# Editing a nanobody against a Competibacteraceae beta flower protein

The target is a 4-fold beta flower domain-containing protein from Candidatus Competibacteraceae, possibly one domain of a longer chain. Its binding site combines strands rich in aromatic side chains with adjoining loops, and includes several arginines.

Target sequence: MTLGGFGVAGDEQNGSACIPVFKWTGAYAGFFQSDSLYDRFGRYLGWREADGRVWKHDGSLLGRVMAEHYLARDQRALPERRTPQVPPVPASPPLPSPPRPHPIPWMGCRDPLEDLLRMPALGELIGRWHSPSESLTFSEAGDFQWAAADATGMASGRWELRGQELWLHWEGVEEPERRYWIIEFTGDSLLLRWLREAGRSLPFRLQREHLPSPLPPDVADESQTA

Starting nanobody: DVQLVESGGGLVQPGGSLRLSCVASGFTISDSYTGWVRQAPGKGLEWVSYISNEGFTDYADSVEGRFAISRDNAKNTLYLQMNRLKPEDTAVYYCAKEYGNPDLNPYGDKFIAGQGTQVTVSS

Predicted starting complex, target first:
């Protein structure tokens, strides 16, 4: 008889079972581990309650679990909030699950993961993106430029968008190719994670730079044009 | 000016715990990659842990599972909780701010650090 209180009581064994979660397109989107929802890269998104409702980490409603592997957001549900949760220790993601056939849509509902985990089209990446430490500018011609925010360095290379991966080919380095998962894209915000073959990486966020419209030279009004 | 002031080091027995603190000024820690590096006697600098501006964390293999980095953005303060300390953890620990993003560009790191705090793990 194995001792019931040994490494079982209060401990997770074998990393806990993961339940894959899919968009209504059938694409793999992430997983539940216990009652915690993670994206496909192990970033905490939120949690589910016993009644099947799922909440984003910020306490807003994401939706309800449907057919074990999908979420559905009732478009008529009244807003309700929960106390934001301190994110748990990041999960090691399982291997991605293969796509599934489309489910029959749930009437009156939307797929909340489609909104949350939107992916960019090629043209939507073109332009200037920045963080407090750097900027990254993608051109339609397939070039990119990187610059340090403090103007101490500049670099360049080639870029490609391959599905959920952004590929950067840096000039003048021994290992020029870096591949990034696109964890989140909202049109103006891009969350990326370097796919290292060995070791770990951290996600980082870039924001789209929106240049204010210049004031027309022949207009006396000083009001904003944005 | 950017300034980092470490505290919380000391002498501890193997298996013991310490919590290091780092008060930052001149920048907002939630806008930067910040973390901890250490220098053992006779050795070079070794990164220990860092936290991204988004709050994601990473650790050197030698401390994974024993150390926990965290921050209090309201106090602009970074912490390192060190548990199950070993003699090999003996070092000066520095709080560090990156000027770049090591997860994006391959051209190497620039960072600044504080004065350091000594951690000695000895019987």
């Amino acid at each position: 008889m194995t001792l019931g209180g040994f490494g079982v009581a209060g401990d997770e064994q074998n990393g806990s079972a993961c339940i894959p979660v899919f968009k209504w397109t059938g694409a793999y989107a992430g997983f539940f581990q216990s009652d915690s929802l993670y994206d496909r890269f192990g970033r905490y998104l939120g949690w589910r309650e016993a009644d099947g409702r799922v909440w984003k980490h910020d306490g807003s409603l994401l939706g309800r679990v449907m057919a074990e592997h999908y979420l559905a957001r009732d478009q008529r549900a009244l807003p309700e909030r929960r106390t934001p949760q301190v994110p748990p220790v990041p999960a090691s993601p399982p291997l991605p699950s293969p796509p599934r056939p489309h489910p029959i849509p749930w009437m009156g509902c939307r797929d909340p993961l489609e909104d949350l985990l939107r992916m960019p089209a090629l043209g939507e990446l073109i332009g200037r993106w920045h963080s407090p430490s750097e900027s990254l500018t993608f051109s339609e011609a397939g070039d990119f430029q990187w610059a340090a925010a403090d103007a101490t360095g500049m670099a360049s290379g080639r870029w490609e968008l391959r599905g959920q991966e952004l590929w950067l080919h840096w000039e003048g380095v021994e290992e020029p190719e870096r591949r990034y998962w696109i964890i989140e894209f909202t049109g103006d915000s891009l969350l990326l994670r370097w796919l290292r073959e060995a070791g770990r990486s951290l996600p980082f966020r870039l924001q789209r730079e929106h240049l204010p419209s210049p004031l027309p030279p022949d207009v006396a009004d000083e009001s904003q044009t944005a | 000016d950017v300034q980092l002031v470490e505290s919380g080091g000391g002498l501890v027995q193997p298996g013991g715990s310490l919590r290091l603190s780092c008060v930052a000024s001149g920048f907002t820690i939630s806008d930067s990659y910040t973390g901890w590096v250490r220098q053992a006697p006779g050795k070079g600098l070794e990164w220990v842990s860092y936290i991204s501006n988004e709050g994601f964390t990473d650790y050197a293999d030698s401390v994974e599972g024993r150390f926990a980095i965290s921050r209090d953005n309201a106090k602009n303060t970074l912490y390192l909780q060190m548990n199950r300390l070993k003699p090999e953890d003996t070092a000066v620990y520095y709080c560090a701010k990156e000027y770049g993003n090591p997860d994006l560009n391959p051209y190497g790191d620039k960072f600044i650090a504080g004065q350091g705090t000594q951690v000695t793990v000895s019987s």

Numbering is sequential along each chain and follows no antibody scheme. Residues numbered above 123 are the target's, and the rest are the binder's unless stated otherwise.

The binder's CDR3 loop, from Asn101 to Tyr107, lies across an aromatic patch that includes target Trp146, Trp170 and Phe204, with backbone hydrogen bonds to Arg178 and Tyr180. In and around CDR2, binder Tyr50, Ser52, Phe56 and Asp58 gather around target Leu202, while Asp58 and Glu64 form salt bridges with Arg200.

The structures here are computed, so every effect on binding is a prediction rather than a measurement. Each design is compared with its parent, the best design so far.

## Design 1: L104Y

L104Y, in CDR3, is predicted to weaken binding greatly. The parent's Leu104 nestles among target Glu134, Leu136, Trp170 and Phe204, and its backbone bonds to Arg178 and Tyr180. The tyrosine variant cannot be placed reliably on the target. A larger ring with a polar tip probably fits this mostly hydrophobic spot poorly.

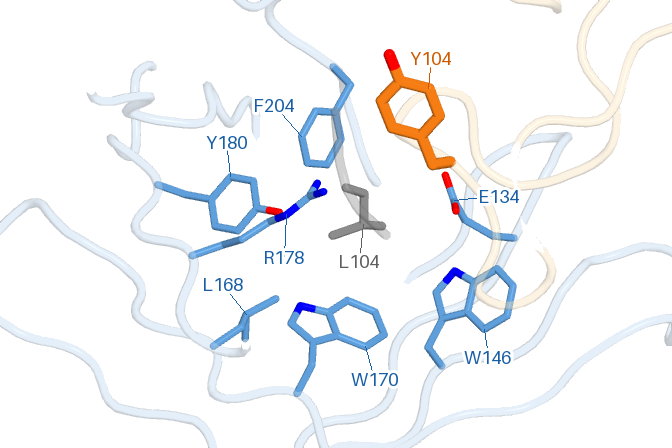
L104Y is overlaid on the parent's pose, with the old side chain gray, the new one orange and target residues, including Trp170 and Phe204, blue. Each close-up shows one of several predicted models, with close polar atoms joined by dashes; only those that persist from model to model count as bonds in the text.

## Design 2: P102A and P106L

With P102A and P106L, the design scores far below the parent. Binder Pro102 normally offers a backbone hydrogen bond to target Arg178, and Pro106 rests against Trp170, Val173 and Arg178. No dependable pose emerges for the variant. Proline restricts the backbone, so removing both may loosen CDR3, though their effects cannot be separated here.

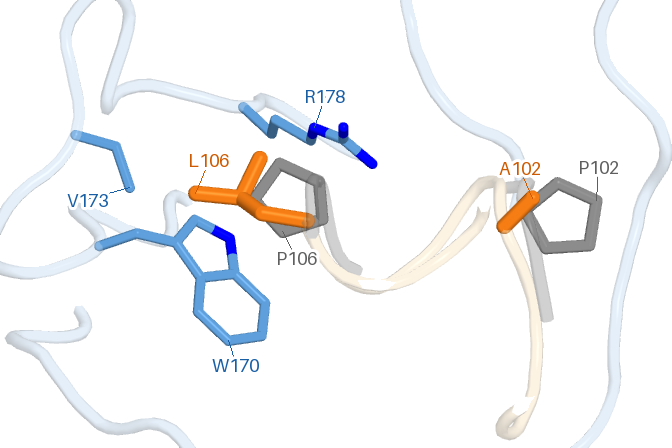
P102A and P106L are shown with target Trp170, Val173 and Arg178.

## Design 3: T57I

T57I, at the end of CDR2, is predicted to strengthen binding. Thr57 grazes target Arg200 and Leu202, whereas Ile57 grazes only Leu202, and binder Glu64 loses its salt bridge to Arg200. These contacts do not explain the gain. The edit is carried forward in the new parent.

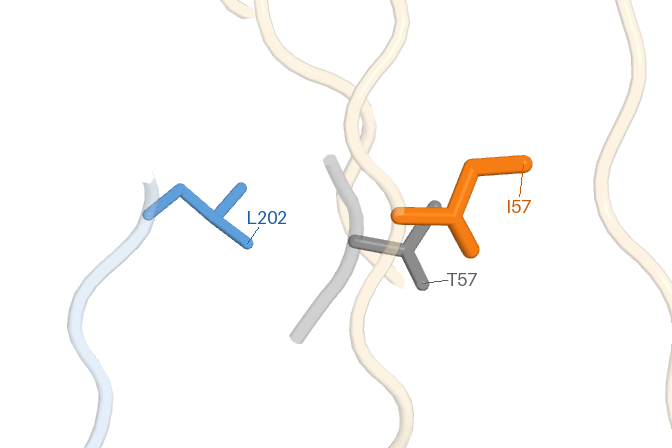
T57I appears beside target Leu202.

## Design 4: Y33F, D103G and P106S

Combining Y33F, D103G and P106S gives a design predicted to bind much more weakly. Phe33, in CDR1, gains contact with target Leu202 as the binder shifts. However, Gly103 lacks the aspartate's hydrogen bonds to Tyr180 and Leu202, and Ser106 leaves Trp146 and Trp170. The smaller CDR3 residues plausibly sacrifice both packing and rigidity.

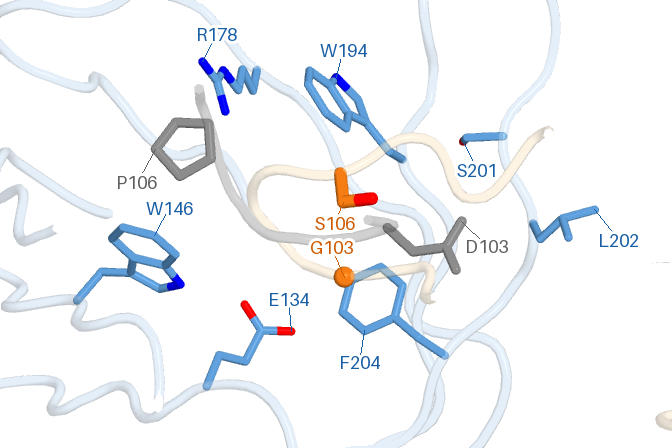
D103G and P106S are drawn with target residues including Trp146, Leu202 and Phe204.

## Design 5: D58E, D103L and N105P

The design with D58E, D103L and N105P underperforms by a wide margin in silico. Glu58 forms a salt bridge with target Arg200, Leu103 leaves Ser201 and Leu202 for the strands around Leu136, and Pro105 trades Trp146 for Trp170 and Arg178. The binder also moves, separating its Phe56 from Leu202 and its Asn101 from Phe204. The new contacts may not repay that disruption.

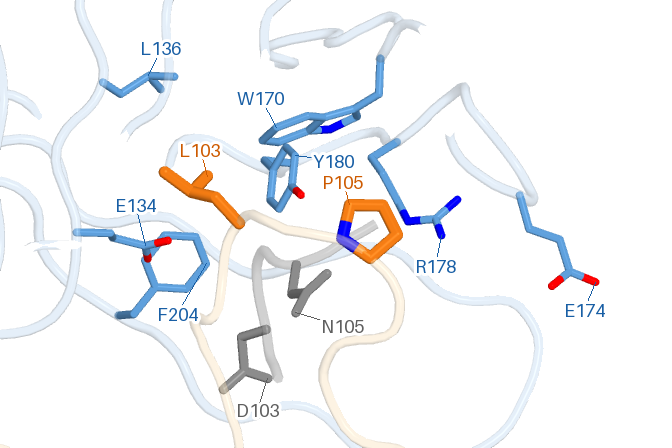
D103L and N105P are shown near target Leu136, Trp170 and Arg178, with the parent overlaid on the new pose.

## Design 6: D58R and P106L

Together, D58R and P106L are predicted to weaken binding sharply. Asp58 lies against target Arg200, but Arg58 only brushes it, perhaps because like charges repel. Leu106 keeps the proline's contacts with Trp146 and Trp170 and adds Ala155, while binder Asn101 loses its packing against Glu134. Either edit could be responsible.

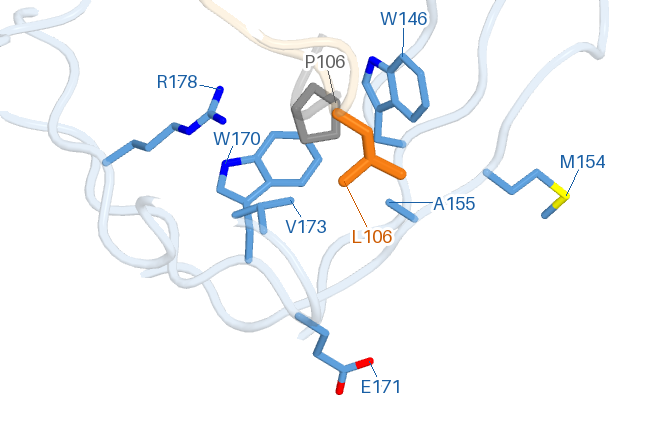
P106L sits among target residues including Trp146, Ala155 and Trp170.

## Design 7: N105V

N105V scores below the parent. Asn105 touches target Trp146, and valine adds Trp170 and a backbone hydrogen bond to Arg178. Its neighbors fare less well: binder Asp103 loses its backbone bond to Tyr180, and Leu104 comes away from Trp146. A branched hydrophobic residue here may unsettle the rest of the loop.

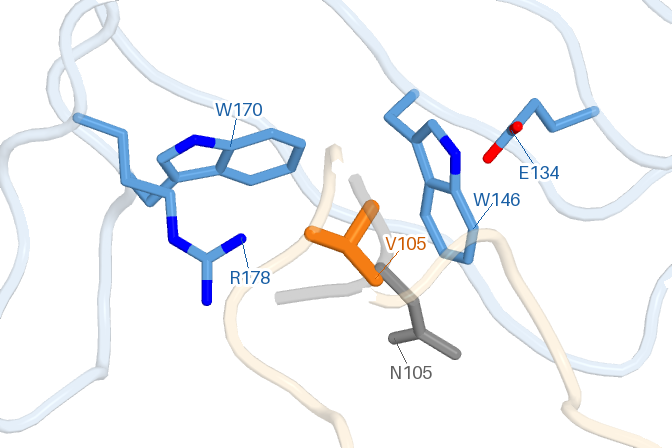
N105V is shown with target Glu134, Trp146, Trp170 and Arg178.

## Design 8: D58S and N105L

The design carrying D58S and N105L is predicted to bind worse. Position 58 switches from target Arg200 to Leu202. Leu105 gains the same contacts as valine did, and again Asp103 loses its bond to Tyr180 and Leu104 its contact with Trp146. The repetition suggests a shared problem at position 105, although D58S may contribute.

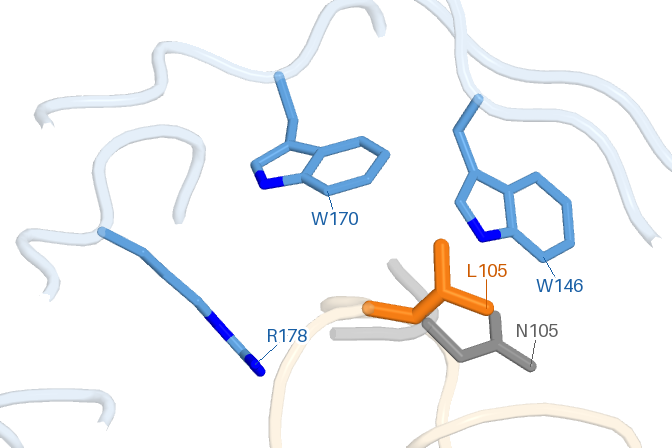
N105L appears with target Trp146, Trp170 and Arg178.

## Design 9: P102M

On its own, P102M underperforms in silico. In this parent, Pro102 only skims target Trp194. Met102 gains a backbone hydrogen bond to Arg178, but the bond to Tyr180 passes from binder Asp103 to Leu104, and the loop loses some packing against Glu134 and Trp146. Proline probably matters more for loop shape than for direct contact.

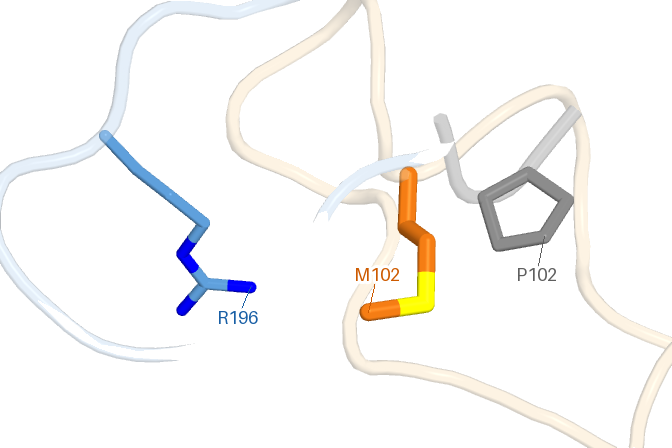
P102M is drawn with target Arg196.

## Design 10: Y33W, Y50E and D58H

With Y33W, Y50E and D58H, the nanobody is predicted to bind more tightly. Tyr33 hardly reaches the target, whereas the larger Trp33 lies against Leu202 and Phe204. Glu50 exchanges the tyrosine's Leu202 contact for a salt bridge with Arg200, and His58 touches Leu202 as well as Arg200.

The edits may complement each other, with rings covering the target's leucine while an acid meets its arginine. None can be credited alone, and all three join T57I in the new parent.

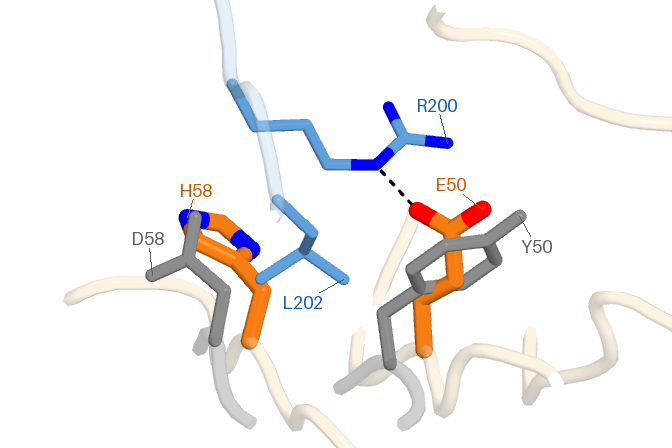
Y50E and D58H are shown with target Arg200 and Leu202.

## Design 11: E50D and P106L

Pairing E50D with P106L puts the design far below its parent in silico. The shorter Asp50 keeps the salt bridge to target Arg200. Leu106 retains Trp170 and Val173 but loses Trp146, and binder Asn101 no longer rests on Glu134. These modest changes explain little of so large a drop, and lost proline rigidity may contribute.

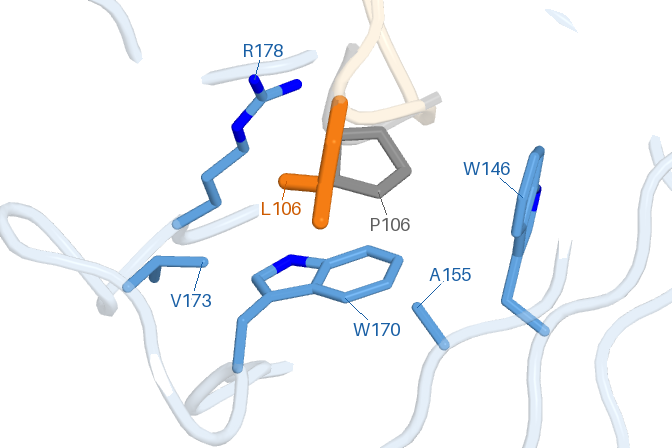
P106L appears with target residues including Trp146, Trp170 and Val173.

## Design 12: E50N, S52D and I57M

E50N, S52D and I57M are together predicted to weaken binding substantially. Neutral Asn50 cannot form the salt bridge with target Arg200, and none of the edited residues holds a consistent contact. The binder repositions, parting its Trp33 from Phe204, Phe56 from Pro203 and His58 from Arg200. Its grip on this target loop appears to loosen broadly.

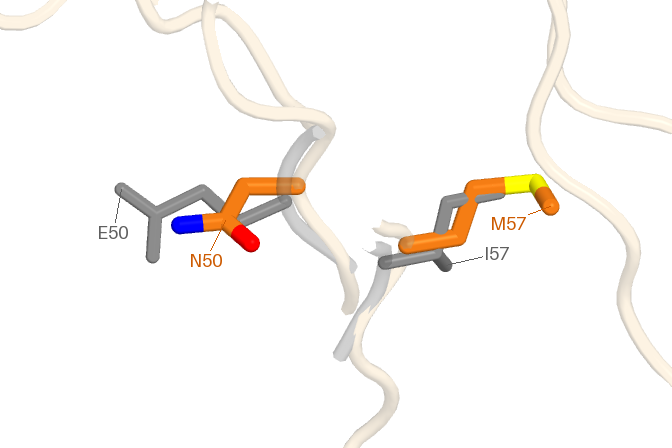
E50N and I57M are shown with the parent overlaid on the new pose and no target residue near enough to draw.

## Design 13: E50D, F56W and G100R

The combination of E50D, F56W and G100R scores far below the parent. Arg100 reaches target Trp146 and hydrogen-bonds to Thr152, where glycine only grazed Ser133. The pose changes, Asp50 lacks the Arg200 salt bridge, and Trp56 keeps Leu202 and Pro203 but loses Leu191. Added bulk may be displacing the binder.

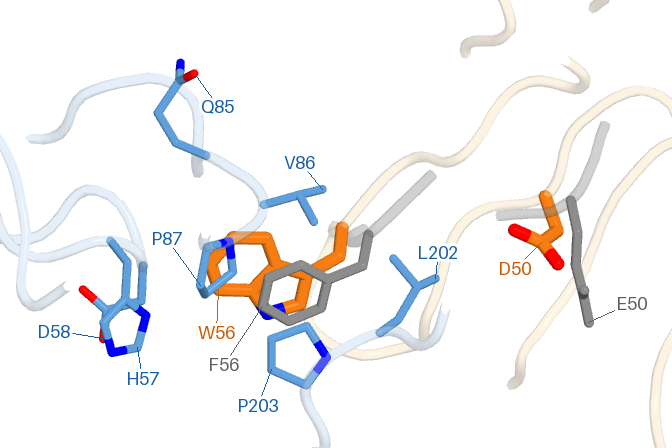
F56W and E50D are drawn with the target's His57, Asp58, Val86, Leu202 and Pro203, among others.

## Design 14: F56I and I57Y

With F56I and I57Y, the design is predicted to bind much worse. The Phe56 ring covers target Leu191, Leu202 and Pro203, while isoleucine makes only glancing contact with the latter two. Tyr57 finds no lasting partner. Losing the ring's broad hydrophobic face is a likely cause, though the edits are not tested separately.

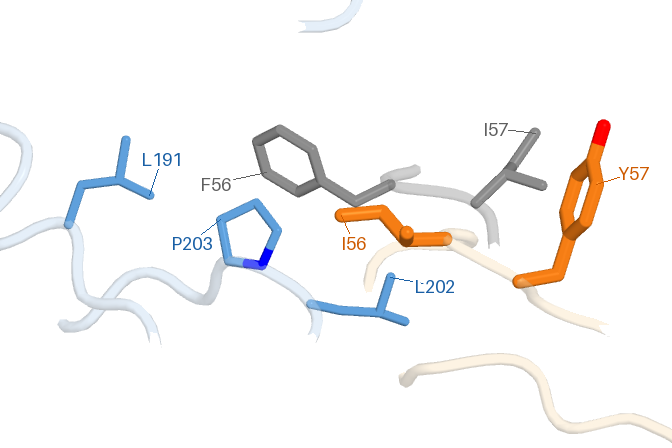
F56I and I57Y appear with target Leu191, Leu202 and Pro203.

## Design 15: N101I and P102F

N101I with P102F underperforms heavily in silico. Asn101 sits against target Glu134 and Phe204, but Ile101 leaves both and merely brushes Arg200. Phe102 now lies against Ser133, Glu134, Trp146 and Ala148, while binder Asp31 loses Pro132 and His58 loses Arg200. The new ring may gain its place at the expense of the wider fit.

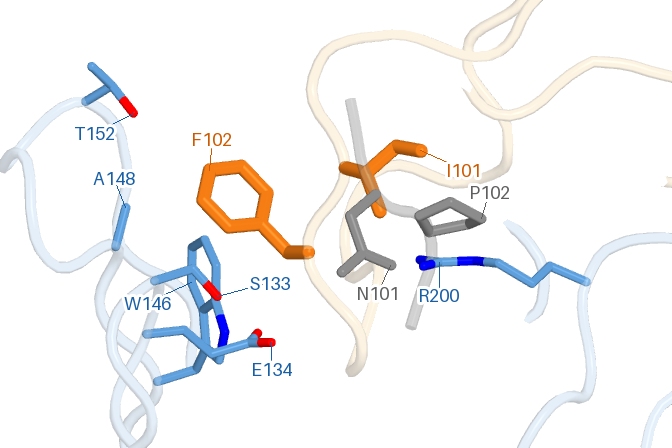
N101I and P102F are shown near target Glu134, Trp146 and Arg200, with the parent overlaid on the new pose.

## Design 16: D103M and N105Q

D103M and N105Q together are predicted to strengthen binding. Met103 gives up the aspartate's hydrogen bond to the target's Leu202 backbone but stretches along Arg200, Ser201, Leu202 and Phe204, keeping its own backbone bond to Tyr180. Gln105 stays on Trp146, and binder residues 103 to 105 all gain backbone bonds to Arg178. Binder Tyr99 also reaches Trp146, and Asp109 pairs with Arg200.

These long, flexible side chains may let the loop settle in a way that the earlier substitutions do not. Both edits are kept, with their separate shares unknown.

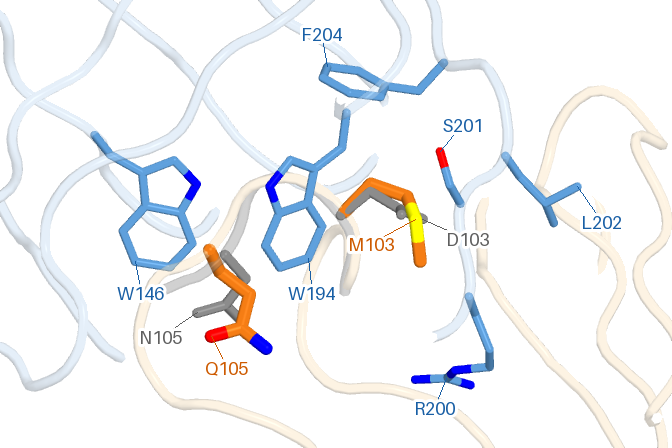
D103M and N105Q are drawn with target residues including Trp146, Arg200, Leu202 and Phe204.

## The resulting nanobody

Design 16 is the best overall, carrying Y33W, Y50E, T57I, D58H, D103M and N105Q. It scores far above the starting nanobody, and its interface is modeled with confidence.

Final sequence: DVQLVESGGGLVQPGGSLRLSCVASGFTISDSWTGWVRQAPGKGLEWVSEISNEGFIHYADSVEGRFAISRDNAKNTLYLQMNRLKPEDTAVYYCAKEYGNPMLQPYGDKFIAGQGTQVTVSS

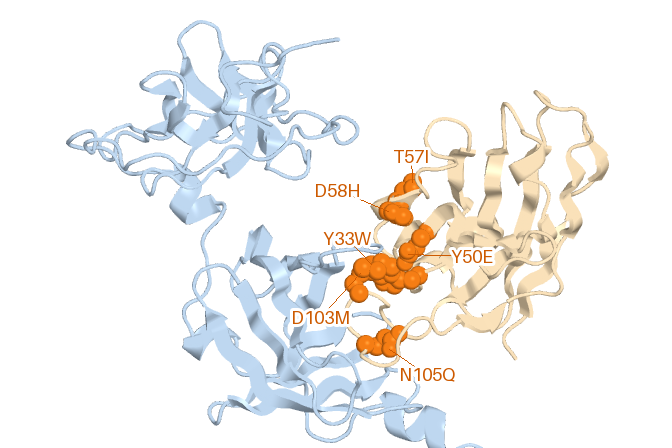
The whole complex shows the target in pale blue, the binder in pale orange and side chains changed from the start as orange spheres.

## What this target wants from a binder

Over the target's aromatic strands, the predictions favor a CDR3 whose backbone bonds to Arg178 and Tyr180. Binder Leu104 supplies an aliphatic anchor, Asn101 meets Glu134, and Pro102 and Pro106 probably hold the loop's shape. Flexible, hydrophobic Met103 is favored in partnership with polar Gln105.

Around target Leu202, the predictions favor rings at binder positions 33, 56 and 58 (tryptophan, phenylalanine and histidine), with glutamate at 50 to pair with Arg200. Isoleucine at 57 helps for reasons the contacts leave unclear.

They disfavor tyrosine at 104, valine at 105 and methionine at 102. With less certainty, because the edits come in groups, they also argue against replacing Pro106 or Phe56, placing leucine or proline at 105, and shortening or neutralizing Glu50. Extra contacts at one position often accompany a worse prediction, so judge each edit by what happens across the whole interface.